# Mutating a minibinder against a DUF3795 domain protein

The target is a DUF3795 domain-containing protein from Actinomycetota.

Target sequence: MDTALTYEQILERLAPCGLDCERCVRYEKGRVRRQATELAQSLAGFENLAPRMAEHAPVLQSYEGFREVLDHLTQGGCSGCRAGGGLLPFCAARTCHAEKAVDYCFQCDEYPCERNSYPEPLHRGWRERNERMRTLGVERFYEESLESPRY

Starting binder: GKKELNEFDAFEIWAIVEKYYQKQLKKYKKEKKKEFEENGSGLSEEEEDELIEKIFSEKTKEKYIKLFHKLVDKFEKEGMSFKELEKIAMNQ

The two are predicted to dock like this:
Amino acid sequence: MDTALTYEQILERLAPCGLDCERCVRYEKGRVRRQATELAQSLAGFENLAPRMAEHAPVLQSYEGFREVLDHLTQGGCSGCRAGGGLLPFCAARTCHAEKAVDYCFQCDEYPCERNSYPEPLHRGWRERNERMRTLGVERFYEESLESPRY
Amino acid sequence: GKKELNEFDAFEIWAIVEKYYQKQLKKYKKEKKKEFEENGSGLSEEEEDELIEKIFSEKTKEKYIKLFHKLVDKFEKEGMSFKELEKIAMNQ
Repeated sequence: MDTALTYEQILERLAPCGLDCERCVRYEKGRVRRQATELAQSLAGFENLAPRMAEHAPVLQSYEGFREVLDHLTQGGCSGCRAGGGLLPFCAARTCHAEKAVDYCFQCDEYPCERNSYPEPLHRGWRERNERMRTLGVERFYEESLESPRY
Repeated sequence: GKKELNEFDAFEIWAIVEKYYQKQLKKYKKEKKKEFEENGSGLSEEEEDELIEKIFSEKTKEKYIKLFHKLVDKFEKEGMSFKELEKIAMNQ
């Protein structure tokens, strides 16, 4: 049976705002990039066989396009808010977690705040995630989040 | 129609705002560089650029956050595409 993740292990997966970086297509340390990289490596050289095999397996006519997408997924591009990166340049949560010495926004004594400059839809999602983490604890929140797809 | 906003949509809309910001900053920088040439600044070119960008950022921060929220509302509530949003922003 799967072992439940510890609070510290979950820090590697969730952003300070509660978004799940582990399952994000852009996170450099996320599973999408890792799995895409492993698959790309396993398929090295298959571009030489795919056109010939397409004569009998027509779906392989799409291999070049598939490989372009796969290679894109290996790039990542987001180092994560805890490492000084992050997807949203305007969001104060990228840096304020370190300044306030907290792991998540709900742990800050100024929460809820307007520092992240979120428009209403993002603010609502942020509040929902953080209230859920406050209520359930980070470990249970993370387990609950896995019951739904990331996208 | 309405669209659900996700963090990648917010990233794209902010990139539109940032494009407009850079256009306005370029105009502002041109004006301030002329003033520095006329009055002297005592700064290197790099120091002038940093000062100009800091002042402009502080002066306009609320304006560009408001534009961002406006474009998000149009995206979510009116169903506008990124192309339509860019057109709106650049015609400010």

All structures and binding outcomes here are computed predictions, not measurements.

## The exposed surface of helix 2

Step 1 pairs E46K with E50K, and the variant is predicted to bind more readily than the starting design. Neither position holds a steady target contact, as glutamate or as lysine. Elsewhere, binder Phe11 and Trp14 pick up target Leu88 and binder Ile65 reaches target Phe90, while binder Glu7 and Phe8 leave target Leu87. The charge reversals may act indirectly, but the contacts don't show how. This variant becomes the current lead.

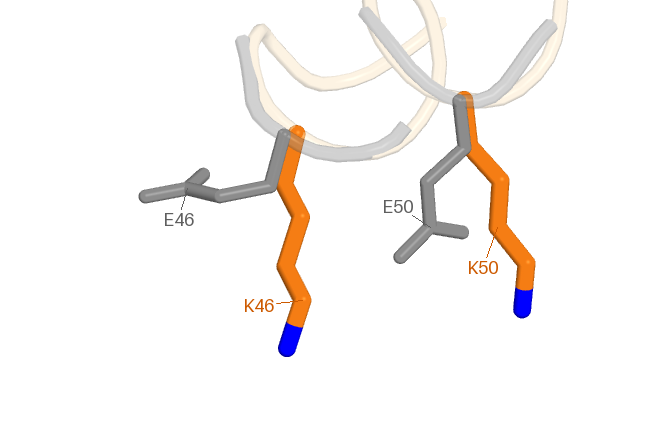
E46K and E50K, with the old binder laid onto the new pose, old side chains gray and new ones orange; target residues, blue in close-ups, are too distant to appear. In every panel, a dashed line is a polar contact in that particular model; the discussion ignores those that don't recur across predictions.

## The N-terminal loop and the target helix

Step 2 is L5A, whose predicted binding surpasses that of the current lead. In the binder's N-terminal loop, Leu5 sat against target Pro121 and Leu122. Ala5 keeps Pro121 and adds a backbone hydrogen bond to target Arg124. Binder Glu7 also trades its salt bridge with target Arg150 for one with Arg129, and settles against Leu122 and Gly125. The smaller side chain probably lets this end of the binder lie closer along the target helix. L5A is carried forward.

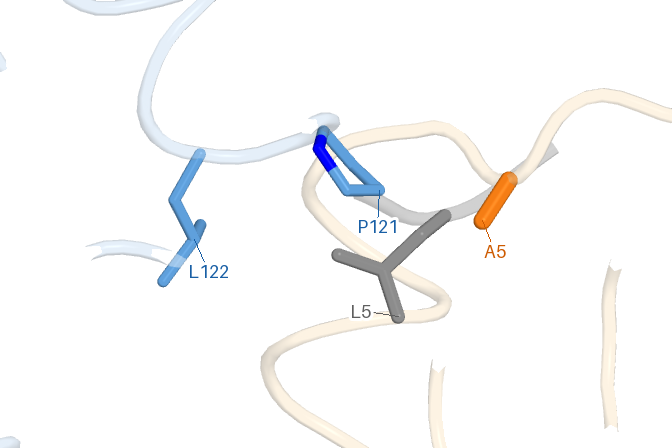
L5A beside target Pro121 and Leu122.

## The aromatic patch and its rim

Step 3 combines F68Y and E76Q, for a large loss of predicted affinity. Phe68, on binder helix 2, touched target Phe90, Pro119 and Leu122, whereas Tyr68 keeps only Pro119. Glu76 merely grazed target Pro121 and Arg124, and Gln76 has no stable contact. A hydroxyl is costly to bury among nonpolar groups, so I suspect the tyrosine, though this pair can't separate the two mutations. Both are dropped.

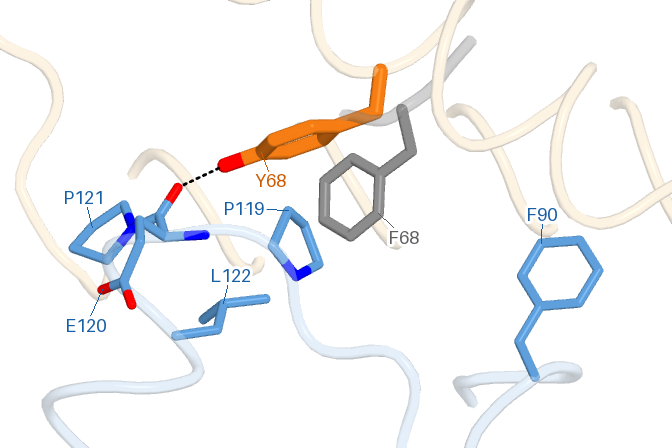
F68Y with target Phe90, Pro119, Glu120, Pro121 and Leu122.

Step 4 introduces E7Y in helix 1, which sharply impairs modelled binding. Glu7 lay on target Leu122 and Gly125 and paired with Arg129. Tyr7 instead meets target Leu19 and Arg150, hydrogen bonding to the latter. Binder Ala5 loses its backbone bond, and Phe11 comes off target Leu19 and Leu122. A bulky neutral ring can't form the salt bridge, and its new contacts apparently don't compensate. Glu7 stays.

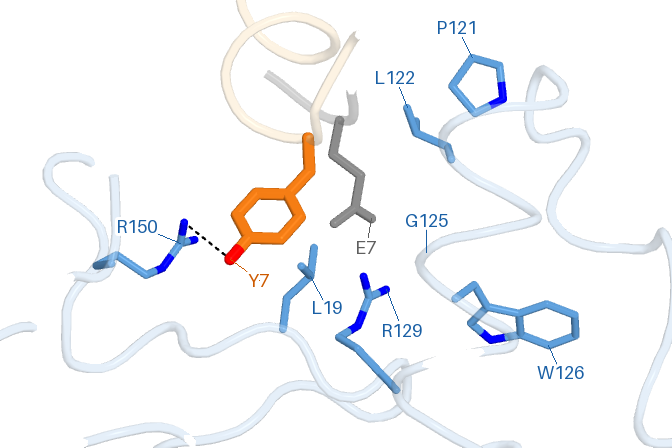
E7Y among target Leu19, Leu122, Gly125, Arg129 and Arg150.

Step 5 is W14V, and this variant is expected to associate far less readily than the current lead. Trp14, in helix 1, spans target Leu88, Pro89 and Phe90 and hydrogen bonds to the Leu87 backbone. Val14 reaches only Leu88. Valine has neither the indole's broad face nor its NH donor, which plausibly explains the drop. Trp14 stays.

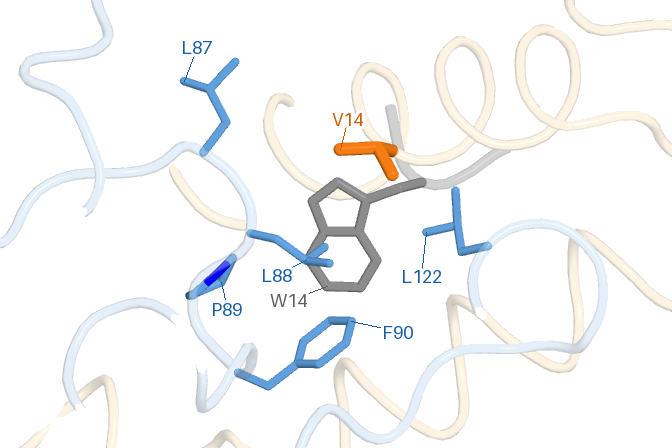
W14V against target Leu87, Leu88, Pro89, Phe90 and Leu122.

In step 6, with W14Y and F68M, predicted binding trails the current lead. Tyr14 keeps target Leu88 and Pro89 and adds Leu122, but loses Phe90 and the backbone hydrogen bond. Met68 retains only target Pro119. Binder Tyr21 and Tyr64 now touch Phe90, seemingly without making up the difference. Neither mutation can be blamed alone, and neither is kept, but both reach less of the Phe90 patch than the residues they replace.

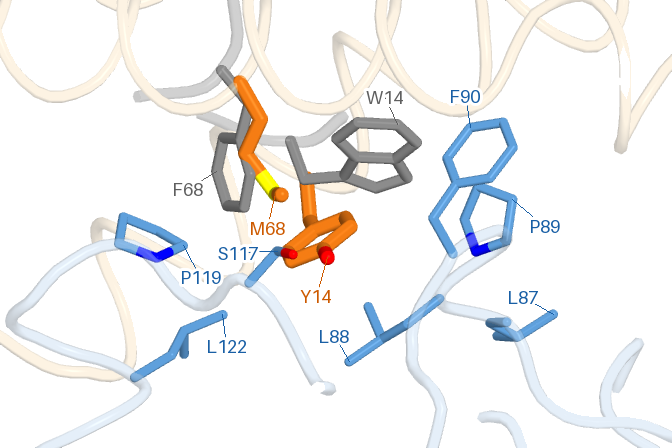
W14Y and F68M with target Leu87 through Phe90, Pro119 and Leu122.

## Helix positions around the contact patch

Step 7, E62K, leaves predicted affinity about level. This helix 2 position has no lasting target contact with either charge, so the lead is unchanged. Compare step 1: swapping glutamate for lysine is not a general recipe.

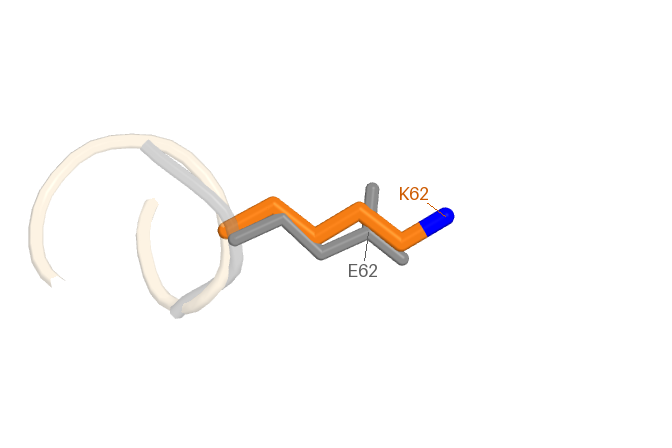
E62K, with no target residue near enough to draw.

Step 8 brings in E18D and S57L, which together improve modelled binding. Position 18, in helix 1, makes no steady contact before or after. On helix 2, Ser57 made none either, but Leu57 rests on target Pro89, which binder Trp14 also touches. Extending the hydrophobic cover over that proline is the likely explanation, although the leucine is not tested alone. Both mutations join the current lead.

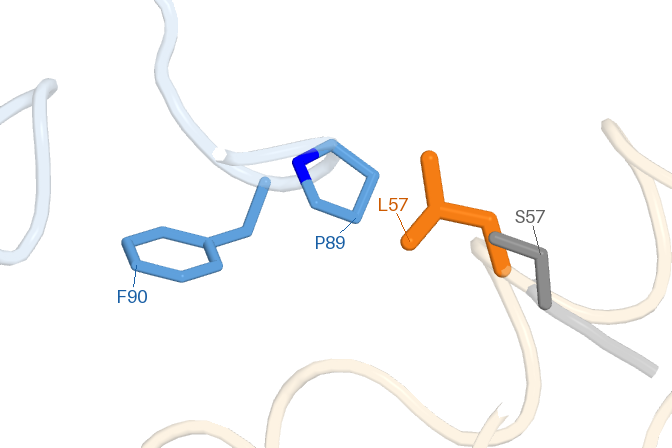
S57L next to target Pro89 and Phe90.

## The binder's loops

Step 9 combines N6S and M80K, and the variant is predicted to bind about as readily as the current lead. Binder residue 6 only brushes target Pro121, whether asparagine or serine, and residue 80 stays off the interface. Neither is adopted.

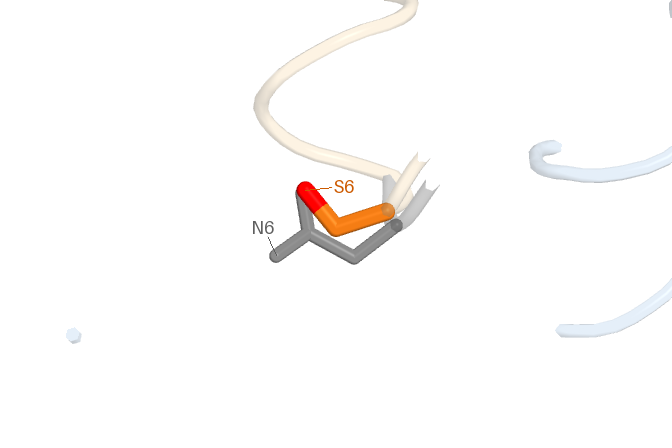
N6S, with no target residue close enough to show.

Step 10 takes N6S alone, and computed binding again resembles the lead's. The glancing contact with target Pro121 persists, so either small polar residue seems to serve. Together with step 9, this suggests M80K does little too. Asn6 stays.

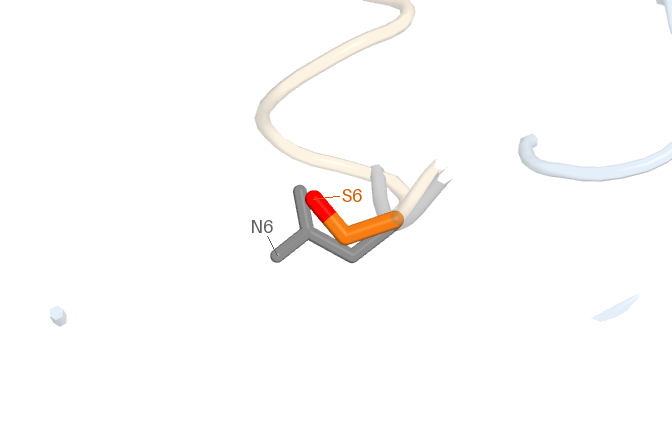
N6S on its own, with no target residue in drawing range.

## Across the two helices

Step 11 repeats W14V, now with Asp18 and Leu57 present, and gives a large predicted affinity loss. Valine again keeps only target Leu88, giving up Pro89, Phe90 and the Leu87 hydrogen bond. Binder Tyr21 and Tyr64 make contact with Pro89 and Phe90 respectively, but evidently neither they nor Leu57 can stand in for the indole. The mutation is discarded.

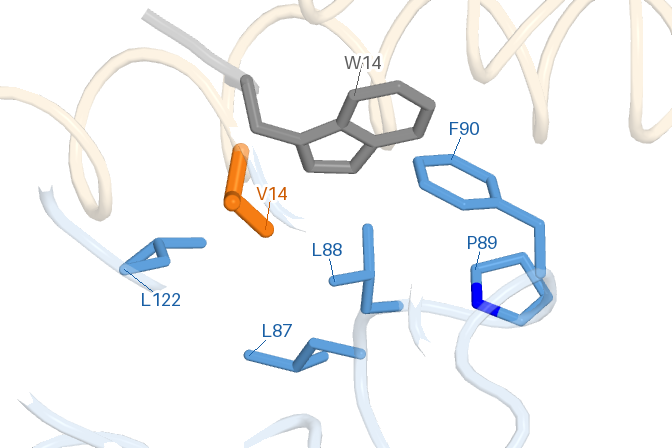
W14V facing target Leu87, Leu88, Pro89, Phe90 and Leu122.

Step 12 introduces E7Y with I65D, severely weakening predicted binding. The complex can't be modelled reliably, so there are no new contacts to read. In the lead, Glu7 pairs with target Arg129, and Ile65 on helix 2 lies against target Phe90 and Ser117. E7Y was already costly alone. A carboxylate beside Phe90 could add to that, but its share is unknown. Both are dropped.

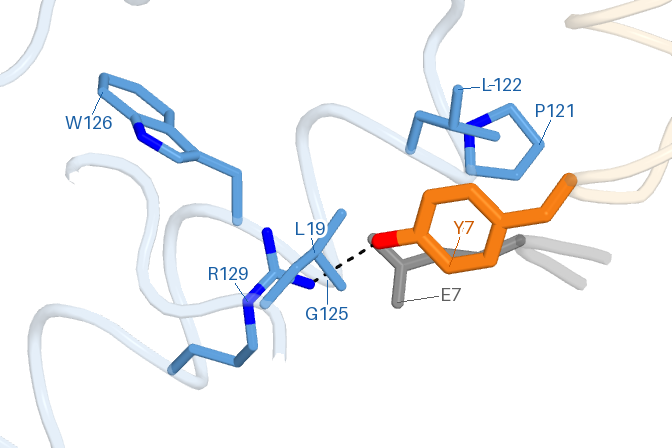
E7Y with target Leu19, Leu122, Gly125, Trp126 and Arg129.

Step 13 is E37K, expected to bind much like the current lead. This helix 1 position doesn't engage the target with either side chain, and the mutation is not kept.

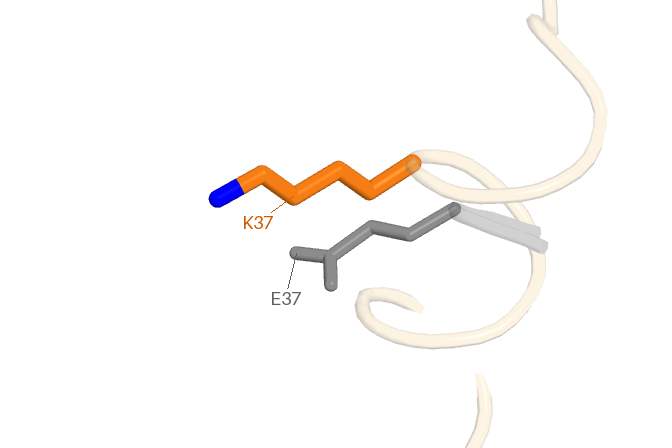
E37K, with no target residue nearby to draw.

In step 14, with I65M and M80L, modelled binding falls far behind the lead. Met65 keeps target Phe90 but loses Ser117, while position 80 remains out of contact. Binder Trp14 also shifts toward target Cys91 and Tyr118, losing Pro89 and its Leu87 hydrogen bond. Branched isoleucine may brace this patch better than flexible methionine, although a contribution from M80L can't be excluded. Neither is carried forward.

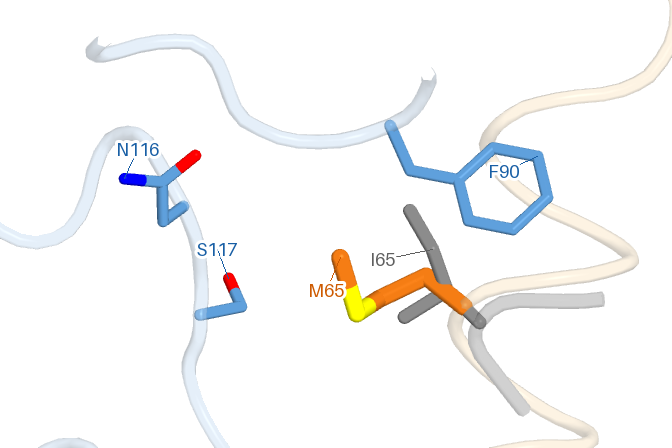
I65M beside target Phe90, Asn116 and Ser117.

Step 15 tries E62K on the current lead, and predicted affinity is again essentially unchanged. As in step 7, neither glutamate nor lysine makes a steady target contact, so Glu62 stays.

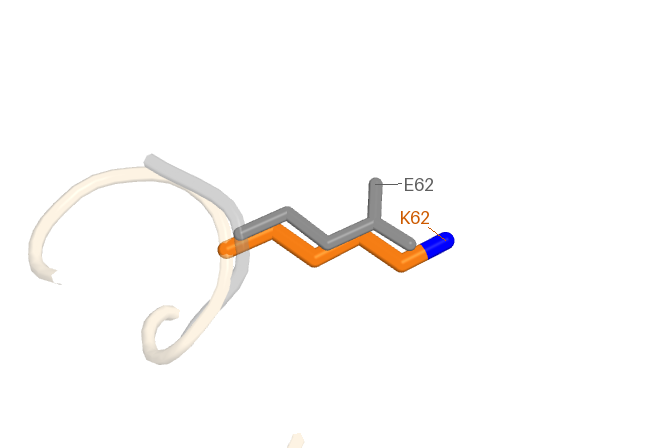
E62K, with no target residue close enough to appear.

## The assembled interface

The best design is the lead from step 8, carrying L5A, E18D, E46K, E50K and S57L. It is predicted to bind far better than the starting design, with a confidently modelled interface.

Final binder: GKKEANEFDAFEIWAIVDKYYQKQLKKYKKEKKKEFEENGSGLSEKEEDKLIEKIFLEKTKEKYIKLFHKLVDKFEKEGMSFKELEKIAMNQ

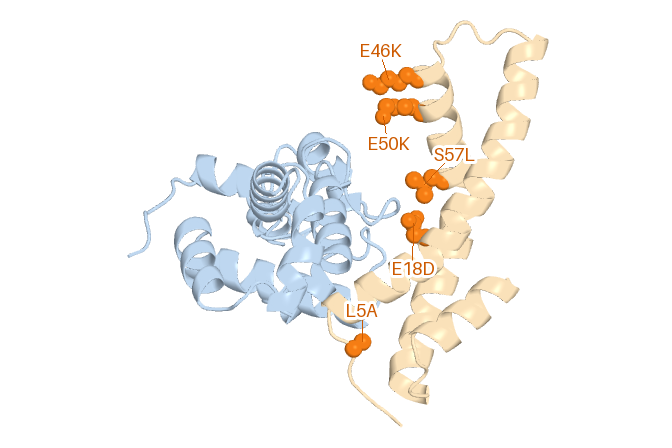
The whole final complex, with the target pale blue, the binder pale orange and side chains that differ from the start as orange spheres.

## What this target wants

The predictions favor hydrophobic cover over target Leu88, Pro89, Phe90, Pro119 and Leu122. Tryptophan at binder position 14 has the clearest support, offering both a broad ring and a hydrogen bond to the Leu87 backbone. Phe68, Ile65 and Leu57 are also favored, though the evidence comes from paired mutations. Binder Phe11, His69 and Val72 complete this surface in the model but are never varied.

Along the target helix, the predictions favor a small residue at binder position 5, whose backbone can reach Arg124, and glutamate at position 7 to pair with Arg129.

They argue against shrinking Trp14 or putting a bulky neutral ring at position 7 and, more tentatively, against polar or flexible replacements at 65 and 68. Away from the interface, the lysine pair at 46 and 50 helps predicted binding for unclear reasons, while the same swap at 37 or 62 makes little difference.